Our target is the archaeal large ribosomal subunit protein uL24: MVSLKPSKQRRLLHTLPLHQRKKLLIAKVSDEIASQYGIKRIRVRKGDTVRVMRGSHNGKEGKVTEINTRTGRLAIEGITRKKADGTPVYLWIHASKVMITKLDLSDPRRREKLEKSKK

We start from this 73-residue minibinder: SDIEEVENIYKEALEGVDDDLEFARERFKVFRNSYRFLYRALKSPSERRELLEMYRRLRKKFEEKIRELEERQ

Folding the sequences together gives this model.
Amino acid sequence: MVSLKPSKQRRLLHTLPLHQRKKLLIAKVSDEIASQYGIKRIRVRKGDTVRVMRGSHNGKEGKVTEINTRTGRLAIEGITRKKADGTPVYLWIHASKVMITKLDLSDPRRREKLEKSKK
Amino acid sequence: SDIEEVENIYKEALEGVDDDLEFARERFKVFRNSYRFLYRALKSPSERRELLEMYRRLRKKFEEKIRELEERQ
Repeated sequence: MVSLKPSKQRRLLHTLPLHQRKKLLIAKVSDEIASQYGIKRIRVRKGDTVRVMRGSHNGKEGKVTEINTRTGRLAIEGITRKKADGTPVYLWIHASKVMITKLDLSDPRRREKLEKSKK
Repeated sequence: SDIEEVENIYKEALEGVDDDLEFARERFKVFRNSYRFLYRALKSPSERRELLEMYRRLRKKFEEKIRELEERQ
């Protein structure tokens, strides 16, 4: 079947304000990260390592390669399916199903905010 | 449909609060605000009715979860 996208479907989700859509990307962090930074959850970014905590891919861990902010879903390294012609495509997994096990700290602004959270 | 996709997104968001009452309340607030915004953005009466029905179904699930968590306090 096709695809893709009636433009109306995409348009409805696009009408939500960005700050509301970003809240869908908040995921729980591992106990290690919680102890280190004093946080329970944070918005997932590309480059974070996450573990799937529920669903058919429970237990799989990988680096986040793409984020869809409209839907709150993540593409994770190593979690794909094959199309009928054999081409792998990412399975998009909602951030609520994952736990962050390693944070990407390449962005100094994120690093600074995390250091403030220790207070 | 668009409305089914919205419903599924917020169902998954509710599942992700596990046993965290504060997170459940935060997610419910985000859900309510999103519903209010989308209701105003839709112009079709039939789409608005469908969205309202989705809202009522999910509101019930959020309220049940929050009540359950409050009873554990």

The binder lays its first two helices across a hydrophobic patch formed by the target's Leu12, Leu13, Leu16, Pro17 and Leu24. Nearby are the target's basic Lys28, Arg41, Arg54, Arg70 and Lys97. Every structure here is a prediction, and every verdict on binding is computed from those structures, not measured. We compare each mutant with the incumbent, the best design so far. Mutations are always in the binder, and the residues they touch are the target's.

## Mutant 1

We begin with arginine in place of Glu12, leucine in place of Asp18 and alanine in place of Phe37. In helix 1, Glu12 pairs with target Lys97, and Asp18 with Lys28 and Arg54. In helix 2, Phe37 covers target Thr15, Leu16 and Pro17.

Predicted affinity falls sharply, and no reliable pose emerges. Lost charge pairing and a lost ring could both contribute.

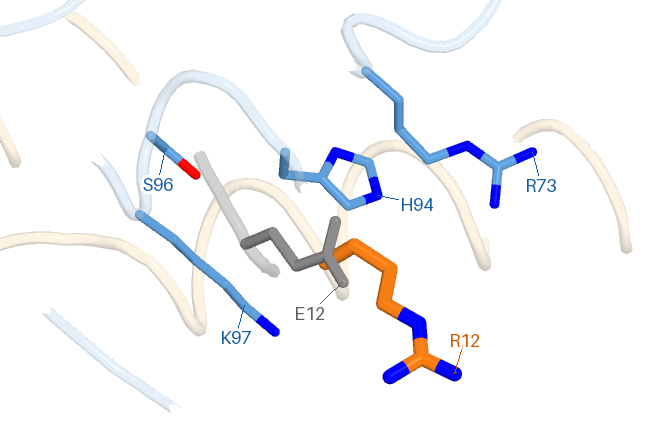
Arginine in place of Glu12 near target His94 and Lys97, with the old side chain gray, the new orange and target residues blue. Each close-up shows one of several predicted models, with close polar atoms joined by dashes; only those that persist from model to model count as bonds in the text.

## Mutant 2

Next come proline in place of Asp2, which touches target Leu12, and lysine in place of Ile9, which rests against Leu13, Leu24 and Thr71.

The pair is predicted to be very damaging. The binder cannot be placed with confidence, but burying a charge among leucines is plausibly costly.

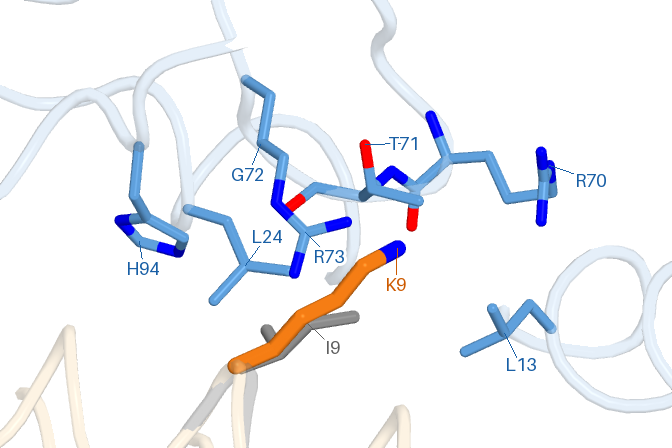
Lysine in place of Ile9, overlaid on the earlier pose beside target Leu13 and Leu24.

## Mutant 3

Now take leucine in place of Asp2, beside target Leu12, and isoleucine in place of Ser34, which touches Leu16 and hydrogen-bonds to Gln20.

The modelled interface deteriorates. The new leucine reaches target Leu13 too, but Ile34 only grazes Pro17 and Gln20. Losing serine's hydrogen bond may outweigh the added packing.

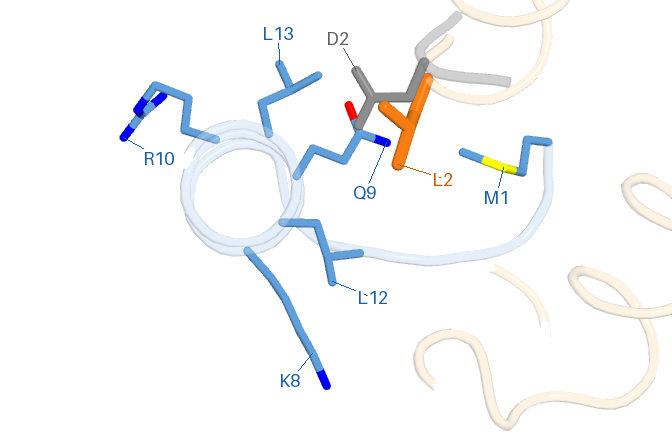
Leucine in place of Asp2, near target Leu12 and Leu13.

## Mutant 4

We put threonine in place of Ile9, against target Leu13, Leu24 and Thr71, and tyrosine in place of Phe37, over Thr15, Leu16 and Pro17.

Predicted affinity rises, making this the incumbent. Thr9 still touches both leucines, while Tyr37 keeps a ring on target Leu16 and Pro17 and hydrogen-bonds to Thr15's backbone. That bond may contribute, though neither mutation is tested alone.

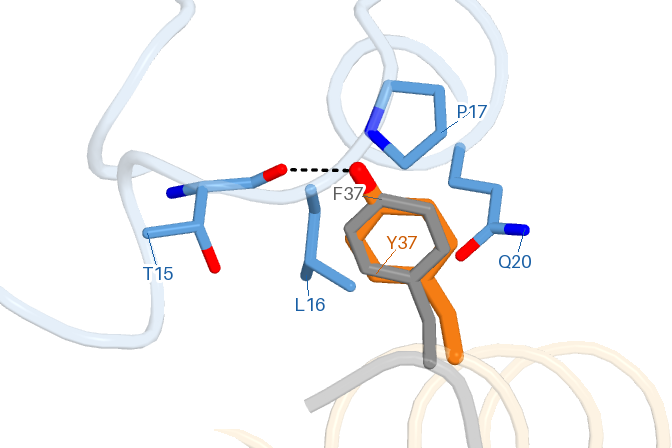
Tyrosine in place of Phe37, near target Thr15, Leu16 and Pro17.

## Mutant 5

Consider glutamine in place of Val17, which skims target Lys28 near the end of helix 1.

This is expected to hurt. Gln17 reaches target Met53, Arg54 and Ser96, but binder Asp18 loses its salt bridge to Arg54, perhaps a poor exchange.

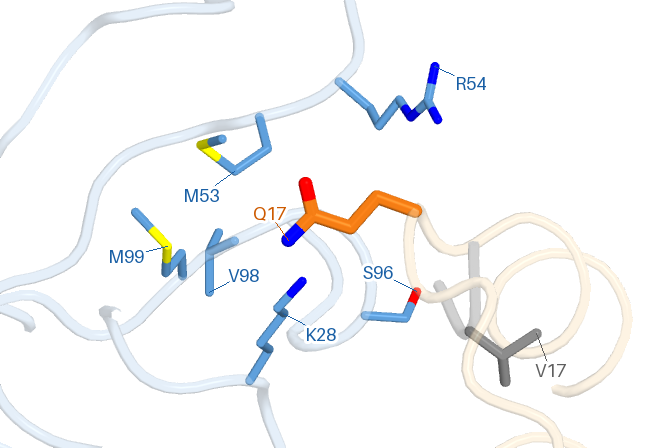
Glutamine in place of Val17 near target Met53 and Arg54, with the old binder overlaid on the new pose.

## Mutant 6

Here we have phenylalanine in place of Tyr10, against target Leu24, and tyrosine in place of Asp18, the partner of Lys28 and Arg54.

The modelled interface improves, and both mutations carry forward. Phe10 stays on target Leu24, and Tyr18 leans on Lys28 without the salt bridges. Shedding a hydroxyl beside a leucine may be useful, but we cannot divide the credit.

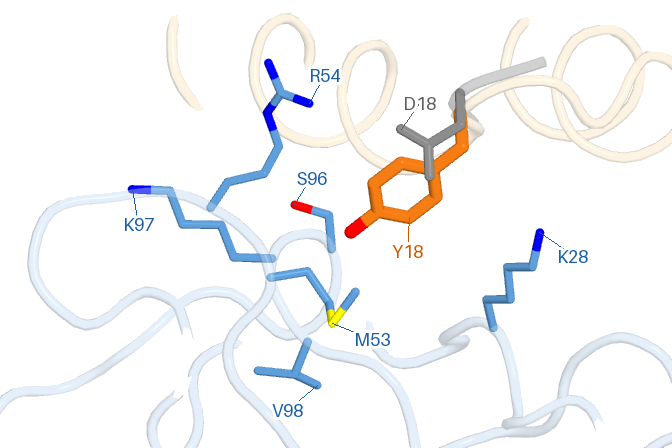
Tyrosine in place of Asp18, near target Lys28 and Arg54.

## Mutant 7

This mutant has asparagine in place of Gly16, aspartate in place of Tyr18 and methionine in place of Arg27. Gly16 brushes target Ser96, Tyr18 contacts Lys28, and Arg27 hydrogen-bonds to Ile26's backbone.

Together they are predicted to be harmful. Asn16 reaches target Arg41 and Ser96, and Asp18 pairs with Lys28, but Met27 makes little contact. The lost backbone bond may matter in this setting.

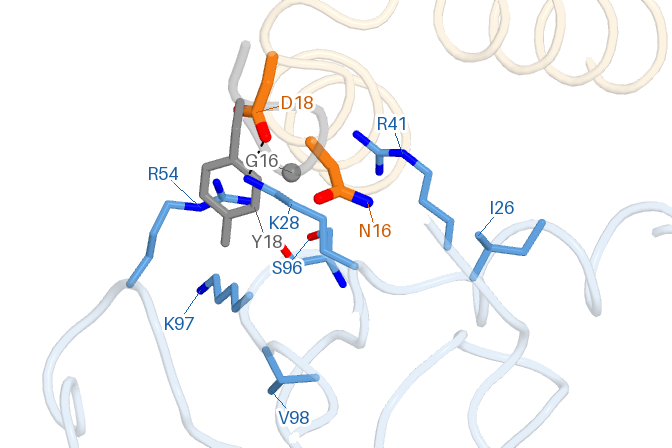
Aspartate in place of Tyr18 and asparagine in place of Gly16, near target Lys28 and Arg41.

## Mutant 8

Try methionine in place of Ala13, serine in place of Val17 and aspartate in place of Tyr18. Ala13 hardly reaches target Leu24 and Ser96, Val17 has no stable partner, and Tyr18 contacts Lys28.

Predicted affinity stays about level, so the incumbent remains. Met13 settles on target Leu24, while Ser17 and Asp18 hold no lasting contacts. Losses elsewhere, including Tyr37's bond to target Thr15, may offset the new packing.

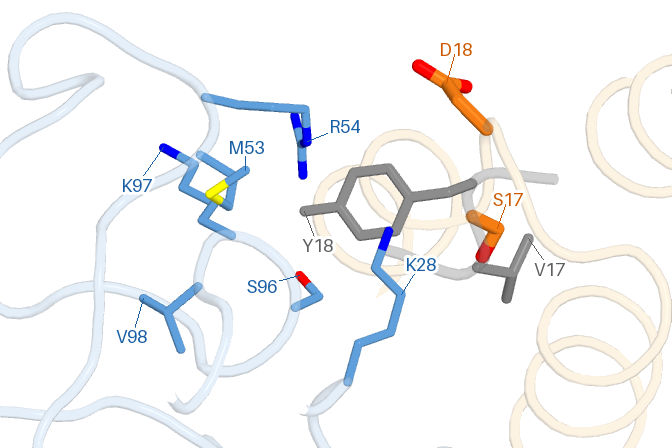
Aspartate in place of Tyr18 and serine in place of Val17, with target Lys28 and Arg54.

## Mutant 9

Serine in place of the unengaged Val17 now accompanies asparagine in place of Arg27, which bonds to target Ile26's backbone.

Predicted affinity falls. Ser17 finds no partner, and Asn27 merely brushes target Ser96. Asparagine seems too short to keep the bond, and little here compensates.

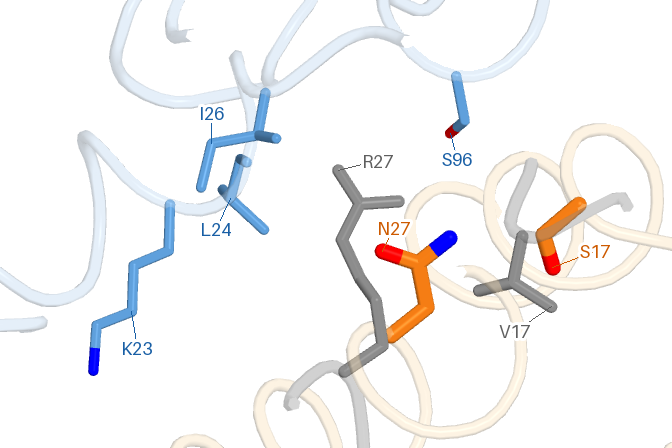
Asparagine in place of Arg27 and serine in place of Val17, with target Ile26 and Ser96.

## Mutant 10

What about methionine in place of Ala13 alone? The alanine only just reaches target Leu24 and Ser96.

It is predicted to be harmless, with no clear gain, and is not kept. Met13 contacts target Leu24 and His94, but binder Arg27 and Ser34 lose their hydrogen bonds, possibly cancelling the benefit.

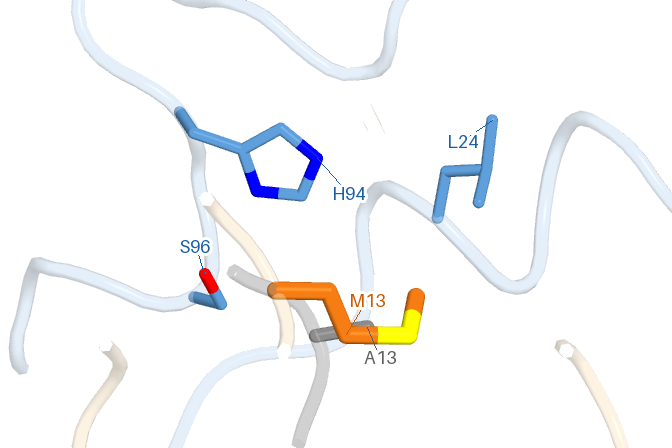
Methionine in place of Ala13, near target Leu24 and His94.

## Mutant 11

Helix 2 receives phenylalanine in place of Glu26, asparagine in place of Tyr37 and valine in place of Leu38. Glu26 pairs with target Arg41, Tyr37 covers Thr15 through Pro17, and Leu38 meets Leu12 and Leu16.

These mutations are expected to hurt. Phe26 lies against target Ile26 and Arg41, Asn37 touches Leu16 and bonds to Gln20, and Val38 retains both leucines. The smaller side chains probably cover the patch less well, and a salt bridge is gone too.

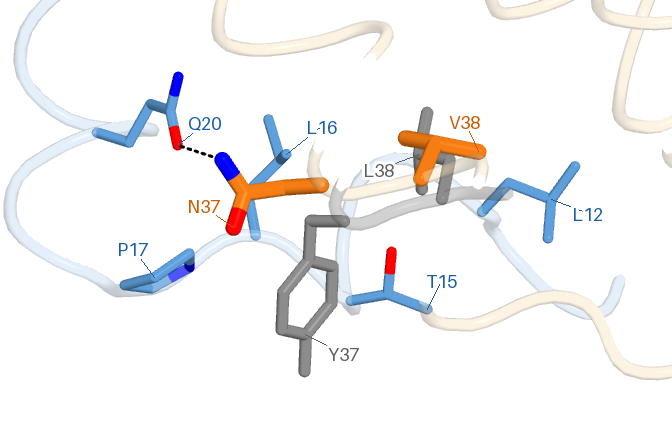
Asparagine in place of Tyr37 and valine in place of Leu38, near target Leu12, Leu16 and Gln20.

## Mutant 12

Next are glutamate in place of Asp2, on target Leu12, and serine in place of Asn33, which grazes Gln20.

The modelled interface deteriorates. Yet Glu2 adds contact with target Arg10 and Arg11, and Ser33 hydrogen-bonds to Gln20. The contacts do not explain this result.

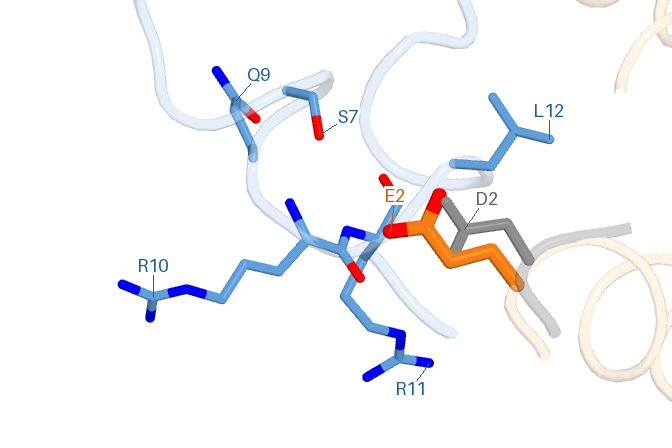
Glutamate in place of Asp2, near target Arg10, Arg11 and Leu12.

## Mutant 13

We combine methionine in place of Ala13, aspartate in place of Tyr18 and asparagine in place of Arg27. Ala13 skims target Leu24 and Ser96, Tyr18 leans on Lys28, and Arg27 bonds to Ile26's backbone.

The combination is predicted to be advantageous and becomes the incumbent. Met13 meets target Leu24 and His94, Asp18 pairs with Lys28 and Arg54, and Asn27 has no regular partner. Each mutation has appeared before without a gain, so they may depend on one another. Perhaps a shorter residue 27 accommodates the methionine.

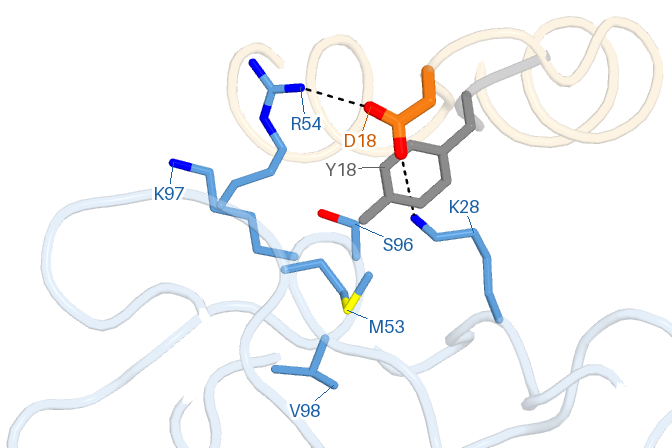
Aspartate in place of Tyr18, near target Lys28 and Arg54.

## Mutant 14

Now we put glutamate in place of Thr9, against target Leu13, and tyrosine in place of Glu15, which pairs with Lys97.

Predicted affinity falls steeply. Glu9 hydrogen-bonds to target His94 but lies against Leu13 and Leu24, and binder Phe10 loses its hold on Leu24. Tyr15 contacts target Arg54, giving up the salt bridge. Charge among the leucines is again a suspect, alongside that lost pairing.

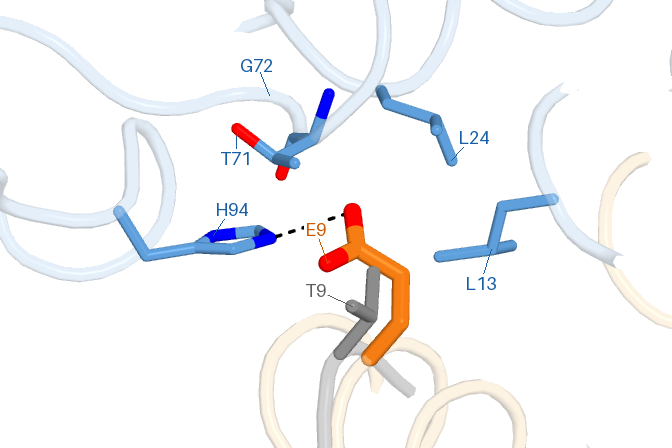
Glutamate in place of Thr9, near target Leu13, Leu24 and His94.

## Mutant 15

This time, serine in place of Val17 comes alone. The valine has no persistent target contact.

The mutation is predicted to be helpful, and we keep it. Ser17 has no partner either, so direct contacts offer no explanation. Binder Asp20 takes over from Asp18 in pairing with target Lys28, suggesting that the neighboring loop adjusts in this particular design.

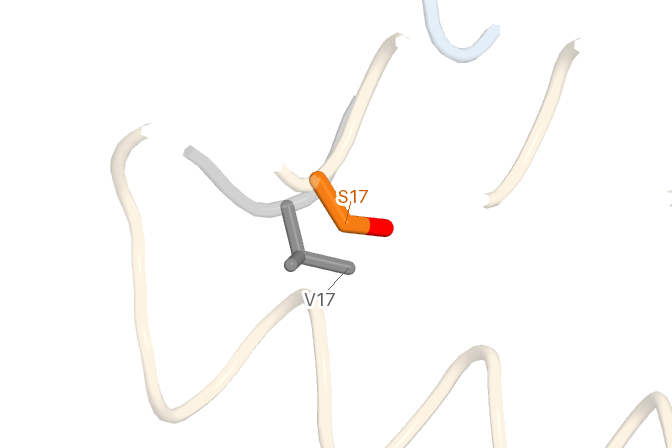
Serine in place of Val17, with no target residue near enough to draw.

## Mutant 16

Take arginine in place of Glu15, which pairs with target Lys97, and leucine in place of Val30, which contacts Lys23 and Gln20.

This is predicted to be damaging. Leu30 still touches both neighbors, but without the backbone hydrogen bond to target Gln20. Arg15 loses the salt bridge and approaches target Arg54, where repulsion is plausible.

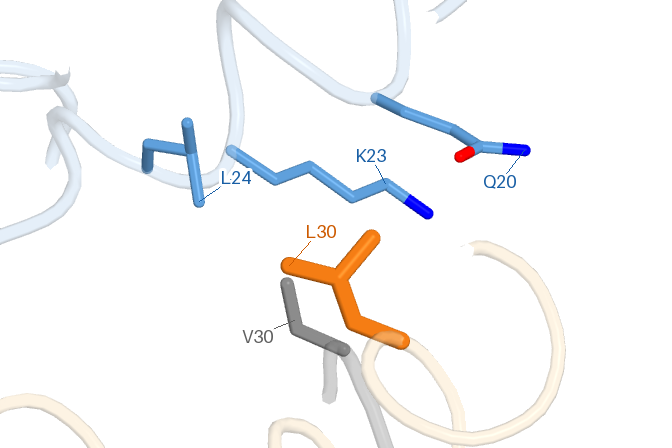
Leucine in place of Val30, near target Gln20 and Lys23.

## Mutant 17

Here are valine in place of Ile3, which brushes target Leu12, and methionine in place of Phe23, which lies against Lys28, Arg41 and Ser96.

The modelled interface deteriorates badly. Val3 remains peripheral, while Met23 touches target Ala27 and Arg41 but leaves Lys28 and Ser96. Losing the broad ring seems the likelier cause, though it is not isolated.

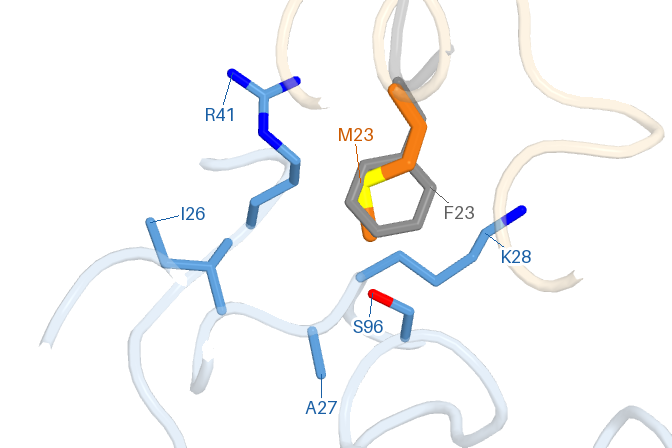
Methionine in place of Phe23, near target Lys28, Arg41 and Ser96.

## Mutant 18

We put glutamine in place of Asn27, which grazes target Ser96, and alanine in place of Leu38, which spans Leu12 and Leu16.

The pair is expected to hurt considerably. Gln27 gains a hydrogen bond to target Lys23's backbone, but Ala38 no longer reaches Leu16. As with valine, shrinking residue 38 may leave the patch poorly covered.

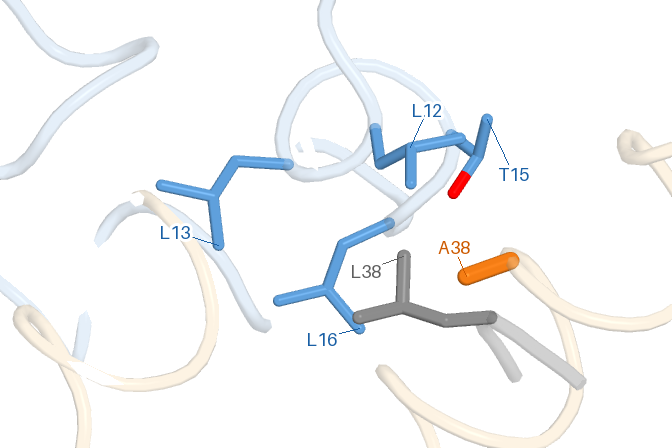
Alanine in place of Leu38, near target Leu12 and Leu16.

## What the predictions favor

The best design is mutant 15, with predicted binding far better than at the start: SDIEEVENTFKEMLEGSDDDLEFARENFKVFRNSYRYLYRALKSPSERRELLEMYRRLRKKFEEKIRELEERQ

It carries the new residues Thr9, Phe10, Met13, Ser17, Asn27 and Tyr37, with Asp18 restored.

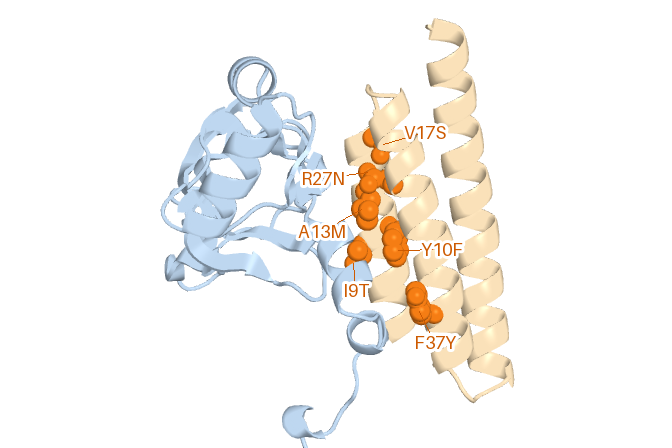
The final complex, with the target pale blue, the binder pale orange and side chains that differ from the start as orange spheres.

So what does this target want? The predictions favor uncharged side chains over its leucines. From binder helix 1, that means Val6, Thr9, Phe10 and Met13, the methionine paying off only alongside Asp18 and Asn27. From helix 2, it means an aromatic ring at 37 and a full-sized leucine at 38, with a small Ser34 bonding to target Gln20. Binder Phe23 supplies another ring against target Lys28 and Arg41.

Around that core, they favor acids facing the target's lysines and arginines: binder Glu5, Glu12, Glu15, Asp19, Asp20 and Glu22. Serine suits position 17 in this setting, even without direct contact.

Most mutations came in groups, so individual lessons remain inferences. Still, the predictions argue against charge at binder position 9, arginine at 12 or 15, removing the rings at 23 and 37, and shrinking Leu38.